The target is an abasic site processing protein from Marinobacter.

Target sequence: MCGRFTFYTPPDTLILEFFPEGMEVDGHFDPSYNIPPGTGIPMIRKTMTGTLIMAHSHWGFRPAWADQKAPAPINARAETAATSKYFRDAFAHHRCLIPANGWYEWQQTEHGKEPHYITPMDSGKYPAIFFAGLWTPREGDETTACAIITEPASEHLKHIHERQPVVLDPACLRDWLNPEISDRSQVRSVTHRLDPEQLKAVPVSPEVNNPRHNSPDLIRET

Starting minibinder sequence: MDVDFIDVFDMWDEDGPYFVVLVEGKSRLSEEEKEELKEELREEIRKEYGLDDSIRVKIYLYFDDR

Predicted starting complex, target first:
């Protein structure tokens, strides 16, 4: 499951390369090579006025109707998100993007869990990738919470882990964010994945296991 | 006793990933009856999702008394 990722592309680069219509950037986003669950993560959504905004969102989704003791999952399974009591309202009305450069998965082996970094083969062609996400207003303040949508891993990644984040094709980002599209079959019809063959997985140092480690060295192939 | 499956989640804590099932119950169950129900649900969920014994499975019982 996607529980650790990277984001180190400057927001101005995201705007230039993916959002030429403009995007408001609310807050400061230092490069991170090791983003853990339960923290504020970069999240892109469309506001009620139709503008794009990138702001920090709490990675851990709890809908407003759930009590404070209820689970706050970091992932939503694509297979059920549209009908899930937790996620169905957000799937219809509160879709978002989580910008990233890649993510980590730990492969179960006879010697324990071995971390791998999954990222575009060509970082020039893909200076960022976008996970499909869902957001909700967070009770008690003006912030949001979010979860990343997951699916069964593609054929060439499944030997590392059985699931992966839904990585969107850049051509469909606007339709994914479009609040006028709320019917689940319509959402599915306009949603396309980045070609899985554009991604590579490389083994990385177990230094990534410590979530306090934040160094470009973490993504280096070992 | 009748329960409705609400959701299943992939969760994470300091011990790693685990699987959570949220169910809605309508009956007044004793704590013993709740634990028996949870154990039955865990076994069904492991079977349905192909989860081996190394994957922790937790059942969250939600009651709507209104």
């Amino acid at each position: 499951m996607c529980g650790r990722f990277t984001f180190y592309t400057p927001p101005d680069t995201l705007i230039l390369e993916f959002f030429p219509e403009g995007m408001e950037v609310d807050g400061h986003f230092d490069p991170s090579y090791n983003i853990p669950p339960g923290t504020g993560i970069p999240m892109i959504r469309k506001t009620m006025t139709g503008t794009l905004i990138m702001a920090h969102s709490h990675w851990g989704f709890r809908p407003a109707w759930a009590d404070q003791k209820a689970p706050a999952p970091i992932n939503a399974r694509a297979e059920t998100a549209a009908t899930s009591k937790y996620f169905r309202d957000a799937f219809a009305h509160h879709r978002c993007l989580i910008p990233a450069n890649g993510w980590y998965e730990w492969q179960q082996t006879e010697h324990g869990k071995e971390p791998h970094y999954i990222t575009p083969m060509d970082s020039g062609k893909y200076p960022a990738i976008f996970f499909a996400g869902l957001w909700t207003p967070r009770e008690g303040d003006e912030t949001t919470a979010c979860a990343i949508i997951t699916e069964p891993a593609s054929e060439h990644l499944k030997h590392i882990h059985e699931r992966q984040p839904v990585v969107l094709d850049p051509a469909c980002l606007r339709d994914w964010l479009n609040p006028e599209i709320s019917d689940r079959s319509q959402v599915r019809s306009v949603t396309h994945r980045l070609d899985p063959e554009q991604l590579k997985a490389v083994p990385v140092s177990p230094e990534v296991n410590n979530p306090r480690h934040n160094s470009p060295d973490l993504i280096r192939e070992t | 006793m009748d329960v409705d499956f609400i959701d299943v989640f992939d969760m994470w804590d300091e011990d790693g990933p685990y699987f959570v099932v949220l169910v809605e119950g309508k009956s007044r169950l004793s704590e013993e009856e709740k634990e028996e129900l949870k154990e039955e649900l865990r076994e069904e969920i492991r079977k349905e999702y192909g989860l081996d014994d190394s994957i922790r499975v937790k059942i969250y019982l939600y009651f709507d008394d209104r």

All structures described here, and every gain, loss or lack of change, are computed rather than measured.

The first mutant changes methionine 11 to tryptophan and tryptophan 12 to serine in the binder's first strand. It ranks worse than the starting design, which remains the template for further mutation. Binder Met11 originally lies against the target's Pro71, Ala72 and Pro73, while Trp12 covers target Met1 and Pro37. The mutant cannot be placed reliably, so crowding at position 11 and lost nonpolar surface at 12 are only possible causes.

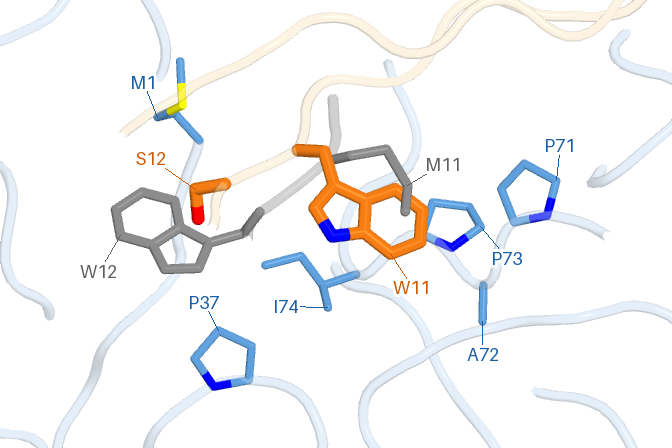
Methionine 11 to tryptophan and tryptophan 12 to serine, with old side chains gray, new ones orange, and target residues including Met1, Pro37 and Pro71 blue. Here and below, any dashes link polar atoms that lie close in one sampled model; the text counts only contacts that most of the models share.

Combining valine 8 to glutamate, phenylalanine 9 to tyrosine and leucine 22 to glutamine ranks far worse. The template's Phe9 sits among target Pro71, Pro73, Tyr86 and Phe87, whereas Val8 and Leu22 only graze the target. No dependable binding mode emerges. Each mutation adds polarity, and a hydroxyl may be costly among those rings.

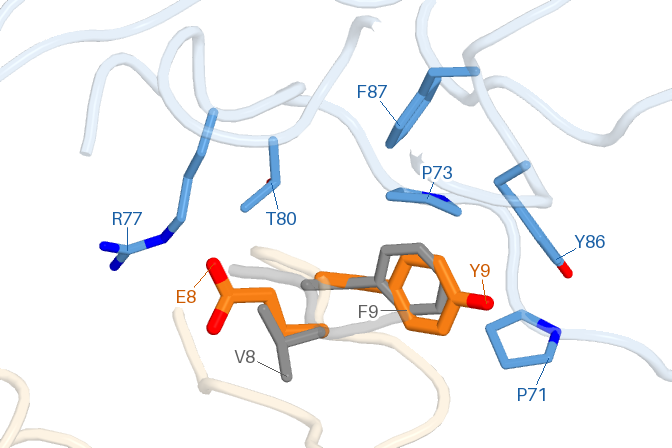
Phenylalanine 9 to tyrosine and valine 8 to glutamate, with target Pro73, Arg77 and Tyr86.

With isoleucine 6 to tryptophan and phenylalanine 19 to lysine, the design ranks about the same, and the template is kept. Binder Ile6 rests on target Lys85 and Phe19 brushes Arg77, but neither replacement holds a lasting contact. The binder shifts, its Asp7 trading hydrogen bonds to target Ser84 and Lys85 for one to Thr80, and its Tyr62 reaching Trp65. These changes may cancel.

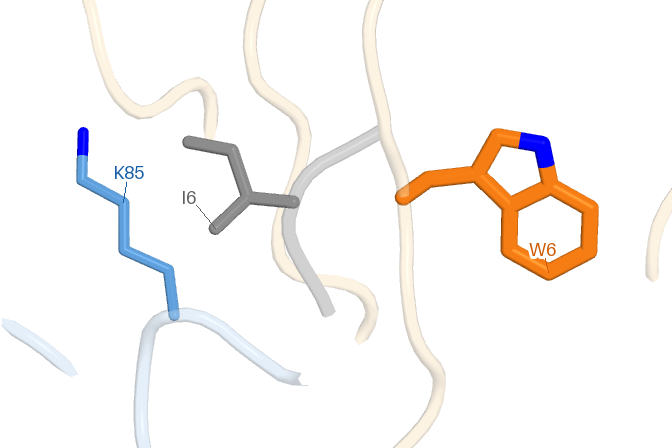
Isoleucine 6 to tryptophan, with target Lys85.

A mutant carrying valine 8 to methionine, aspartate 10 to proline and proline 17 to isoleucine ranks far worse. In the template, Asp10 forms a salt bridge with target Arg77 and, like Pro17, touches target Met1. Proline at 10 removes the charge and a backbone hydrogen-bond donor, plausibly disturbing the strand, though the mutant's placement is uncertain and the other mutations may contribute.

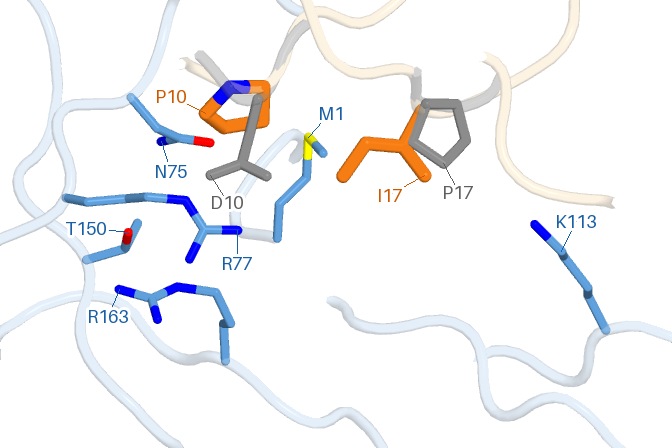
Aspartate 10 to proline and proline 17 to isoleucine, overlaid on the template's pose, with target Met1 and Arg77.

Changing tryptophan 12 to leucine and proline 17 to tyrosine leaves the ranking essentially level, and neither is retained. Binder Leu12 keeps target Met1 but gives up Pro37, and Met11 leaves Ala72. On the second strand, Tyr17 adds target His161 to the existing Met1 contact, perhaps compensating.

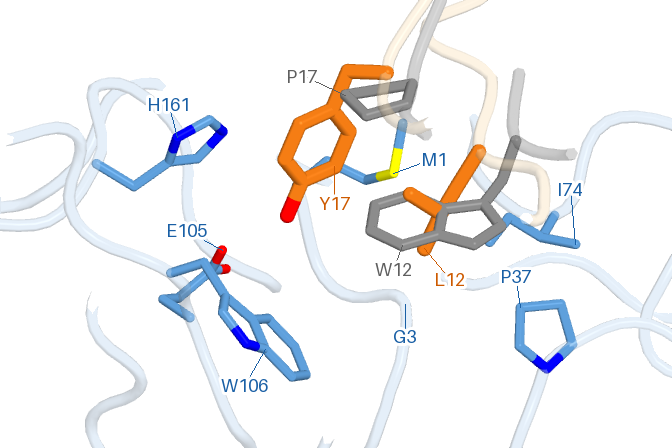
Tryptophan 12 to leucine and proline 17 to tyrosine, with target Met1, Pro37 and His161.

Valine 20 to serine with leucine 22 to phenylalanine, both in the second strand, ranks better and becomes the template. Where Leu22 hardly reaches target Tyr86, Phe22 lies against both Tyr86 and Trp65. Ser20, like the valine, only skims target Pro71. Target Lys85 exchanges binder Ile6 for Phe5 and a salt bridge with Glu24, while binder Pro17 leaves Met1. Added aromatic packing is a likely benefit, although it is not tested separately.

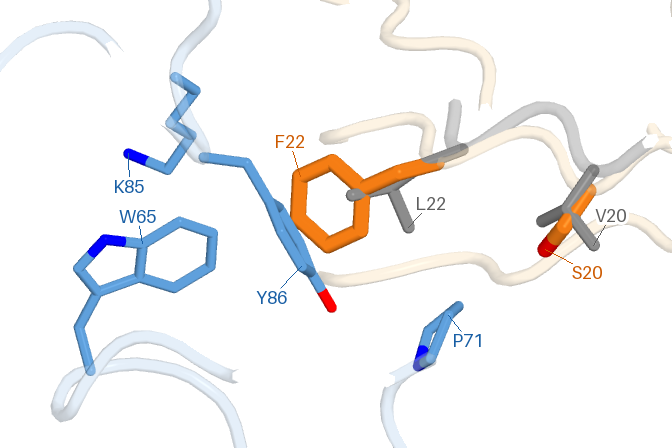
Leucine 22 to phenylalanine and valine 20 to serine, with target Trp65, Pro71 and Tyr86.

The single mutation of phenylalanine 9 to leucine ranks better and is carried forward. Leucine meets the same target residues, Pro71, Pro73, Tyr86 and Phe87. Binder Asp10 gains a backbone-to-backbone hydrogen bond with target Ile74, and Pro17 regains Met1, suggesting that the smaller side chain lets the strand settle against the target loop.

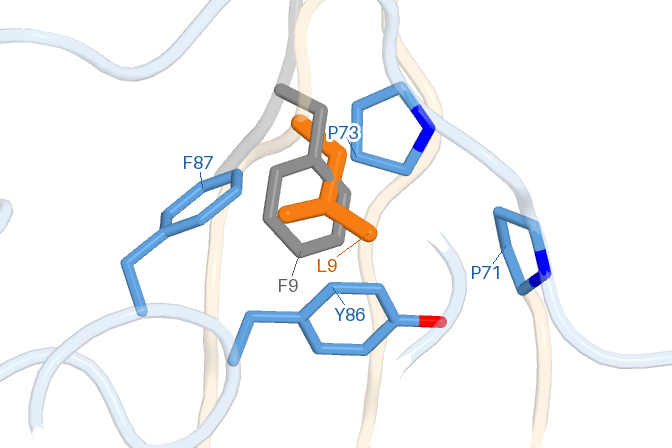
Phenylalanine 9 to leucine, with target Pro71, Pro73, Tyr86 and Phe87.

Leucine 9 to tryptophan together with methionine 11 to leucine ranks far worse. Both template residues press on target Pro71 and Pro73, and the mutant finds no convincing position. The bulky indole may overfill this patch, or branched leucine may fit less well than flexible methionine.

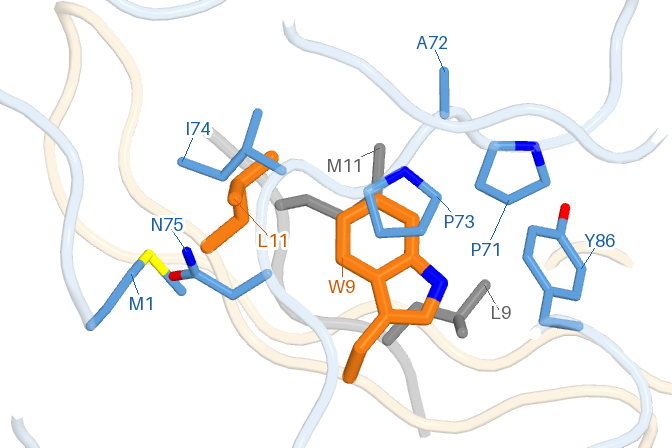
Leucine 9 to tryptophan and methionine 11 to leucine, overlaid on the template's pose, with target Pro71, Pro73 and Tyr86.

The pairing of aspartate 7 to lysine and methionine 11 to threonine ranks far worse. Binder Asp7 hydrogen-bonds to target Ser84 and the backbone of Lys85 and Tyr86. Lysine's charged amine cannot accept hydrogen bonds, and threonine offers the target's prolines less nonpolar surface. Either could matter, but the modelled complex is too uncertain to tell.

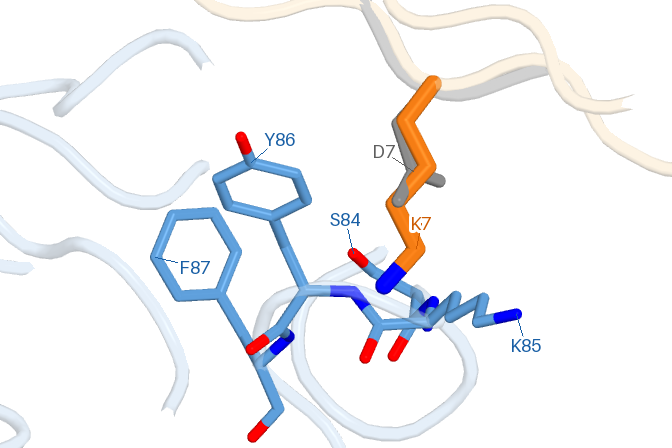
Aspartate 7 to lysine, overlaid on the template's pose, with target Ser84, Lys85 and Tyr86.

Mutating leucine 9 to arginine and tyrosine 60 to arginine gives a design that ranks far worse. The template's Tyr60, on the third strand, hydrogen-bonds to target Asp67 and leans on Ala70 and Pro71. The new contacts cannot be assigned with confidence. Burying a charge at position 9 is probably unfavorable, as losing the tyrosine ring may also be.

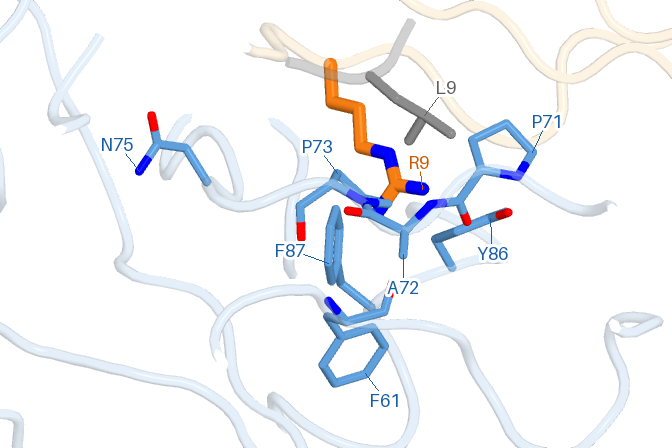
Leucine 9 to arginine, overlaid on the template's pose, with target Pro73, Tyr86 and Phe87.

With leucine 9 to methionine and serine 20 to phenylalanine, the mutant ranks far worse. In the template, Leu9 and Ser20 both touch target Pro71. Methionine preserves nonpolar character, so a large ring at 20 crowding that proline is one reading, though no trustworthy structure supports it.

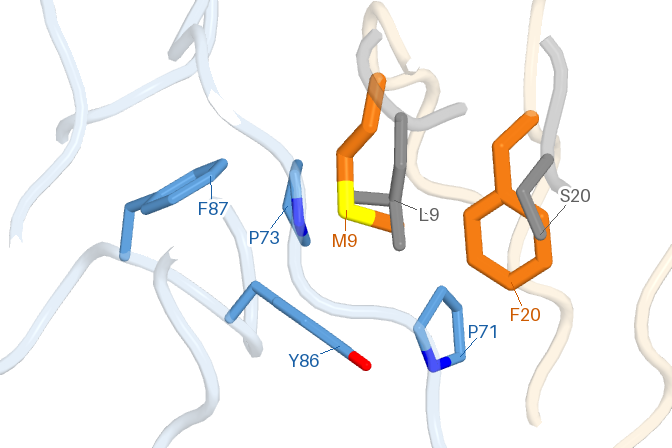
Leucine 9 to methionine and serine 20 to phenylalanine, with target Pro71, Pro73 and Tyr86.

Phenylalanine 5 to lysine plus phenylalanine 22 to proline ranks far worse. Binder Phe5 lies along target Lys85 and Arg88, whereas Lys5, sharing their charge, makes no stable contact. Pro22 keeps target Tyr86 but loses Trp65, and proline suits strands poorly. Binder Asp7 also loses its bond to the Lys85 backbone. Both mutations plausibly contribute.

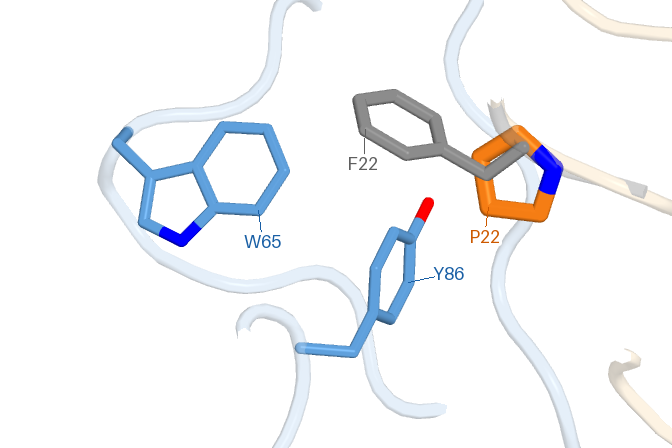
Phenylalanine 22 to proline, with target Trp65 and Tyr86.

Changing phenylalanine 5 to tyrosine and leucine 9 to phenylalanine ranks better, giving a new template. Tyr5 packs against target Lys85 and Tyr86 and hydrogen-bonds to Ser84 and the Tyr86 backbone, while binder Asp7 gives up its bonds to that loop's backbone. Phe9 keeps leucine's partners, and binder Phe22 and Tyr62 pick up target Pro71 and Asp67, respectively. Because leucine earlier outranks phenylalanine on its own, the tyrosine is the likelier source of the gain, though the two may cooperate.

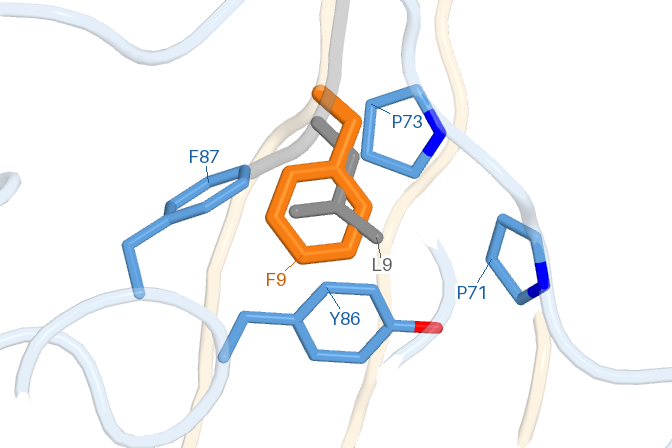
Leucine 9 to phenylalanine, with target Pro71, Pro73, Tyr86 and Phe87.

A mutant with aspartate 7 to glutamate, phenylalanine 19 to lysine and phenylalanine 63 to leucine ranks better, and all three are kept. Glu7 preserves the hydrogen bond to target Ser84, which binder Tyr5 now loses, and Phe22 gains target Ala70. Lys19 puts a positive charge near target Arg77, normally a liability, and position 63 has no persistent contact in either form. These contacts do not readily explain the gain.

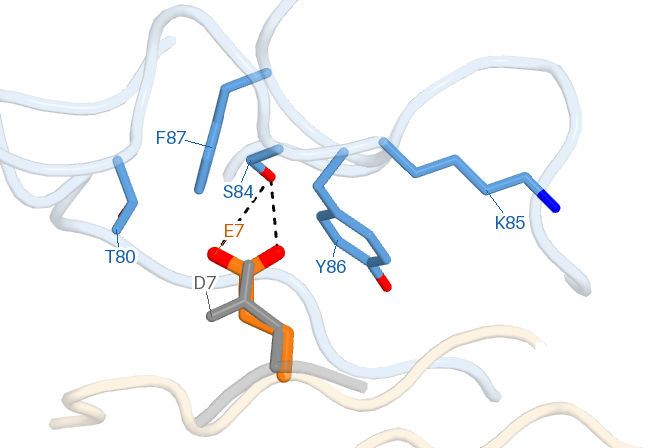
Aspartate 7 to glutamate, with target Thr80, Ser84 and Lys85.

On its own, glutamate 24 to lysine ranks far worse. The second-strand salt bridge to target Lys85 disappears, and Lys24 merely brushes target Trp65. Binder Tyr5 loses its bond to the Tyr86 backbone, and Ser20 and Tyr60 lose packing. New hydrogen bonds from binder Tyr62 to the target backbone at Lys69 and Ala70 apparently cannot offset the charge reversal.

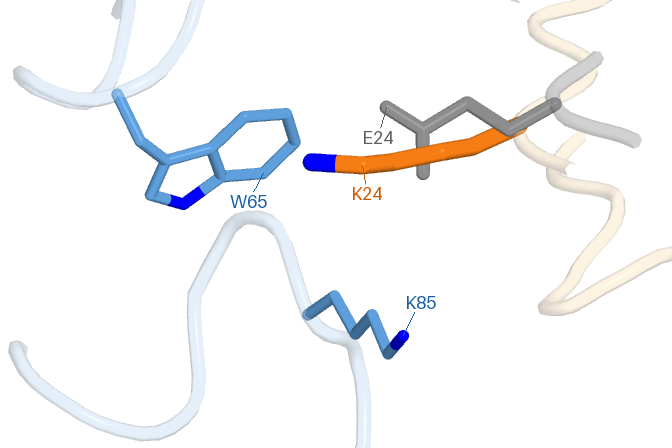
Glutamate 24 to lysine, with target Trp65 and Lys85.

Tryptophan 12 to isoleucine with aspartate 15 to arginine ranks better, and the template takes both. Ile12 retains target Met1, Pro37 and Ile74 while shedding tryptophan's contacts with Gly3 and Trp106, and binder Phe22 leaves Pro71. Position 15, in a binder loop, has no steady partner before or after. Isoleucine's preference for strands might help, but the contacts leave the cause open.

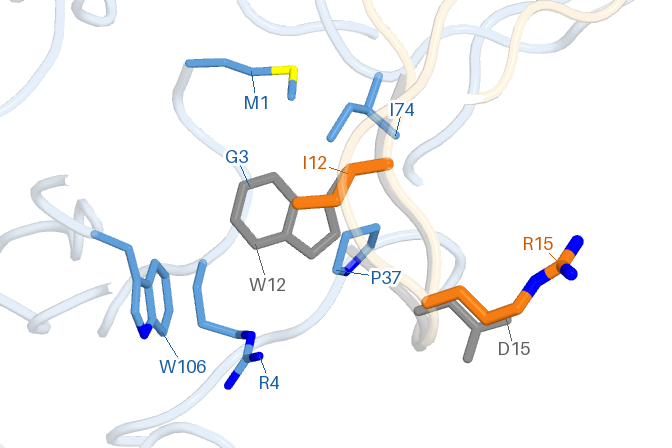
Tryptophan 12 to isoleucine and aspartate 15 to arginine, with target Met1, Pro37 and Ile74.

The single mutation of phenylalanine 9 to isoleucine ranks far worse and is not kept. Ile9 holds target Pro73 and Tyr86 but loses Pro71 and Phe87, and binder Tyr5 loses its bond to the Tyr86 backbone. Since the equally sized leucine spans the whole patch, branching next to the backbone seems to be the difficulty.

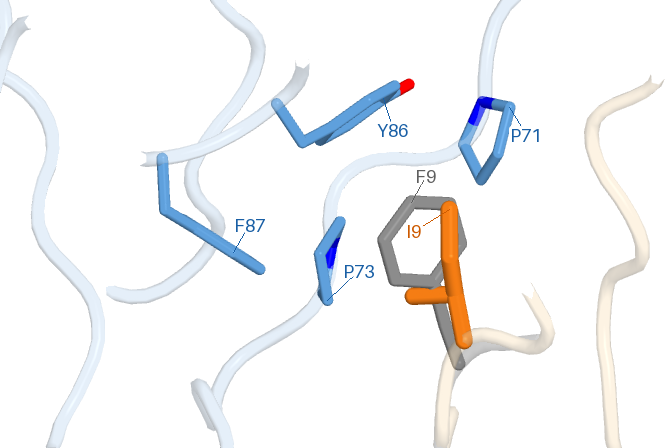
Phenylalanine 9 to isoleucine, with target Pro71, Pro73, Tyr86 and Phe87.

The best design overall is the template carrying Ile12 and Arg15, which inherits Tyr5, Glu7, Lys19, Ser20, Phe22 and Leu63. It ranks far better than the start, and its interface is predicted with confidence.

Final sequence: MDVDYIEVFDMIDERGPYKSVFVEGKSRLSEEEKEELKEELREEIRKEYGLDDSIRVKIYLYLDDR

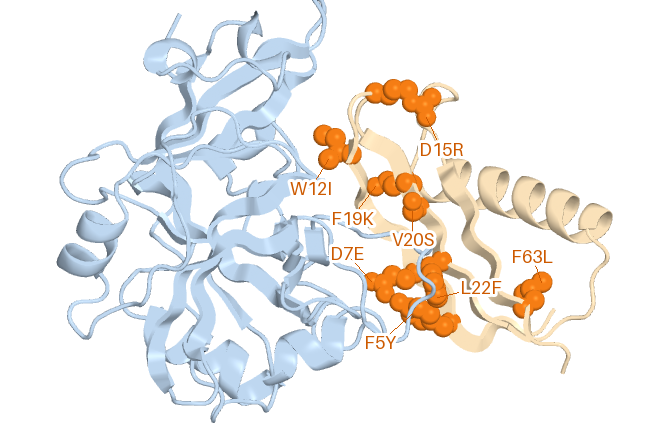
The whole final complex, with the target pale blue, the binder pale orange and side chains that differ from the start as orange spheres.

The predictions favor a binder whose strands lay nonpolar side chains against the target's loops. Binder position 9 is central, and phenylalanine or leucine there spans target Pro71, Pro73, Tyr86 and Phe87. Around it, the favored design has methionine at 11 on the same prolines, a hydrophobic residue at 12 against target Met1 and Pro37, an aromatic ring at 22 against Trp65 and Tyr86, and a small residue at 20 and tyrosine at 60 beside Pro71. Acidic residues at binder positions 24 and 10 pair with target Lys85 and Arg77, while tyrosine at 5 and a carboxylate at 7 hydrogen-bond to the target loop from Ser84 to Tyr86.

The clearest things to avoid in the binder are isoleucine at 9 and lysine at 24, each tested alone. Less certainly, because they appear only alongside other mutations, the predictions also disfavor tyrosine, tryptophan, arginine or methionine at 9, replacement of Met11 or Tyr60, serine at 12, a bulky ring at 20, lysine at 5 or 7, and proline at 10 or 22.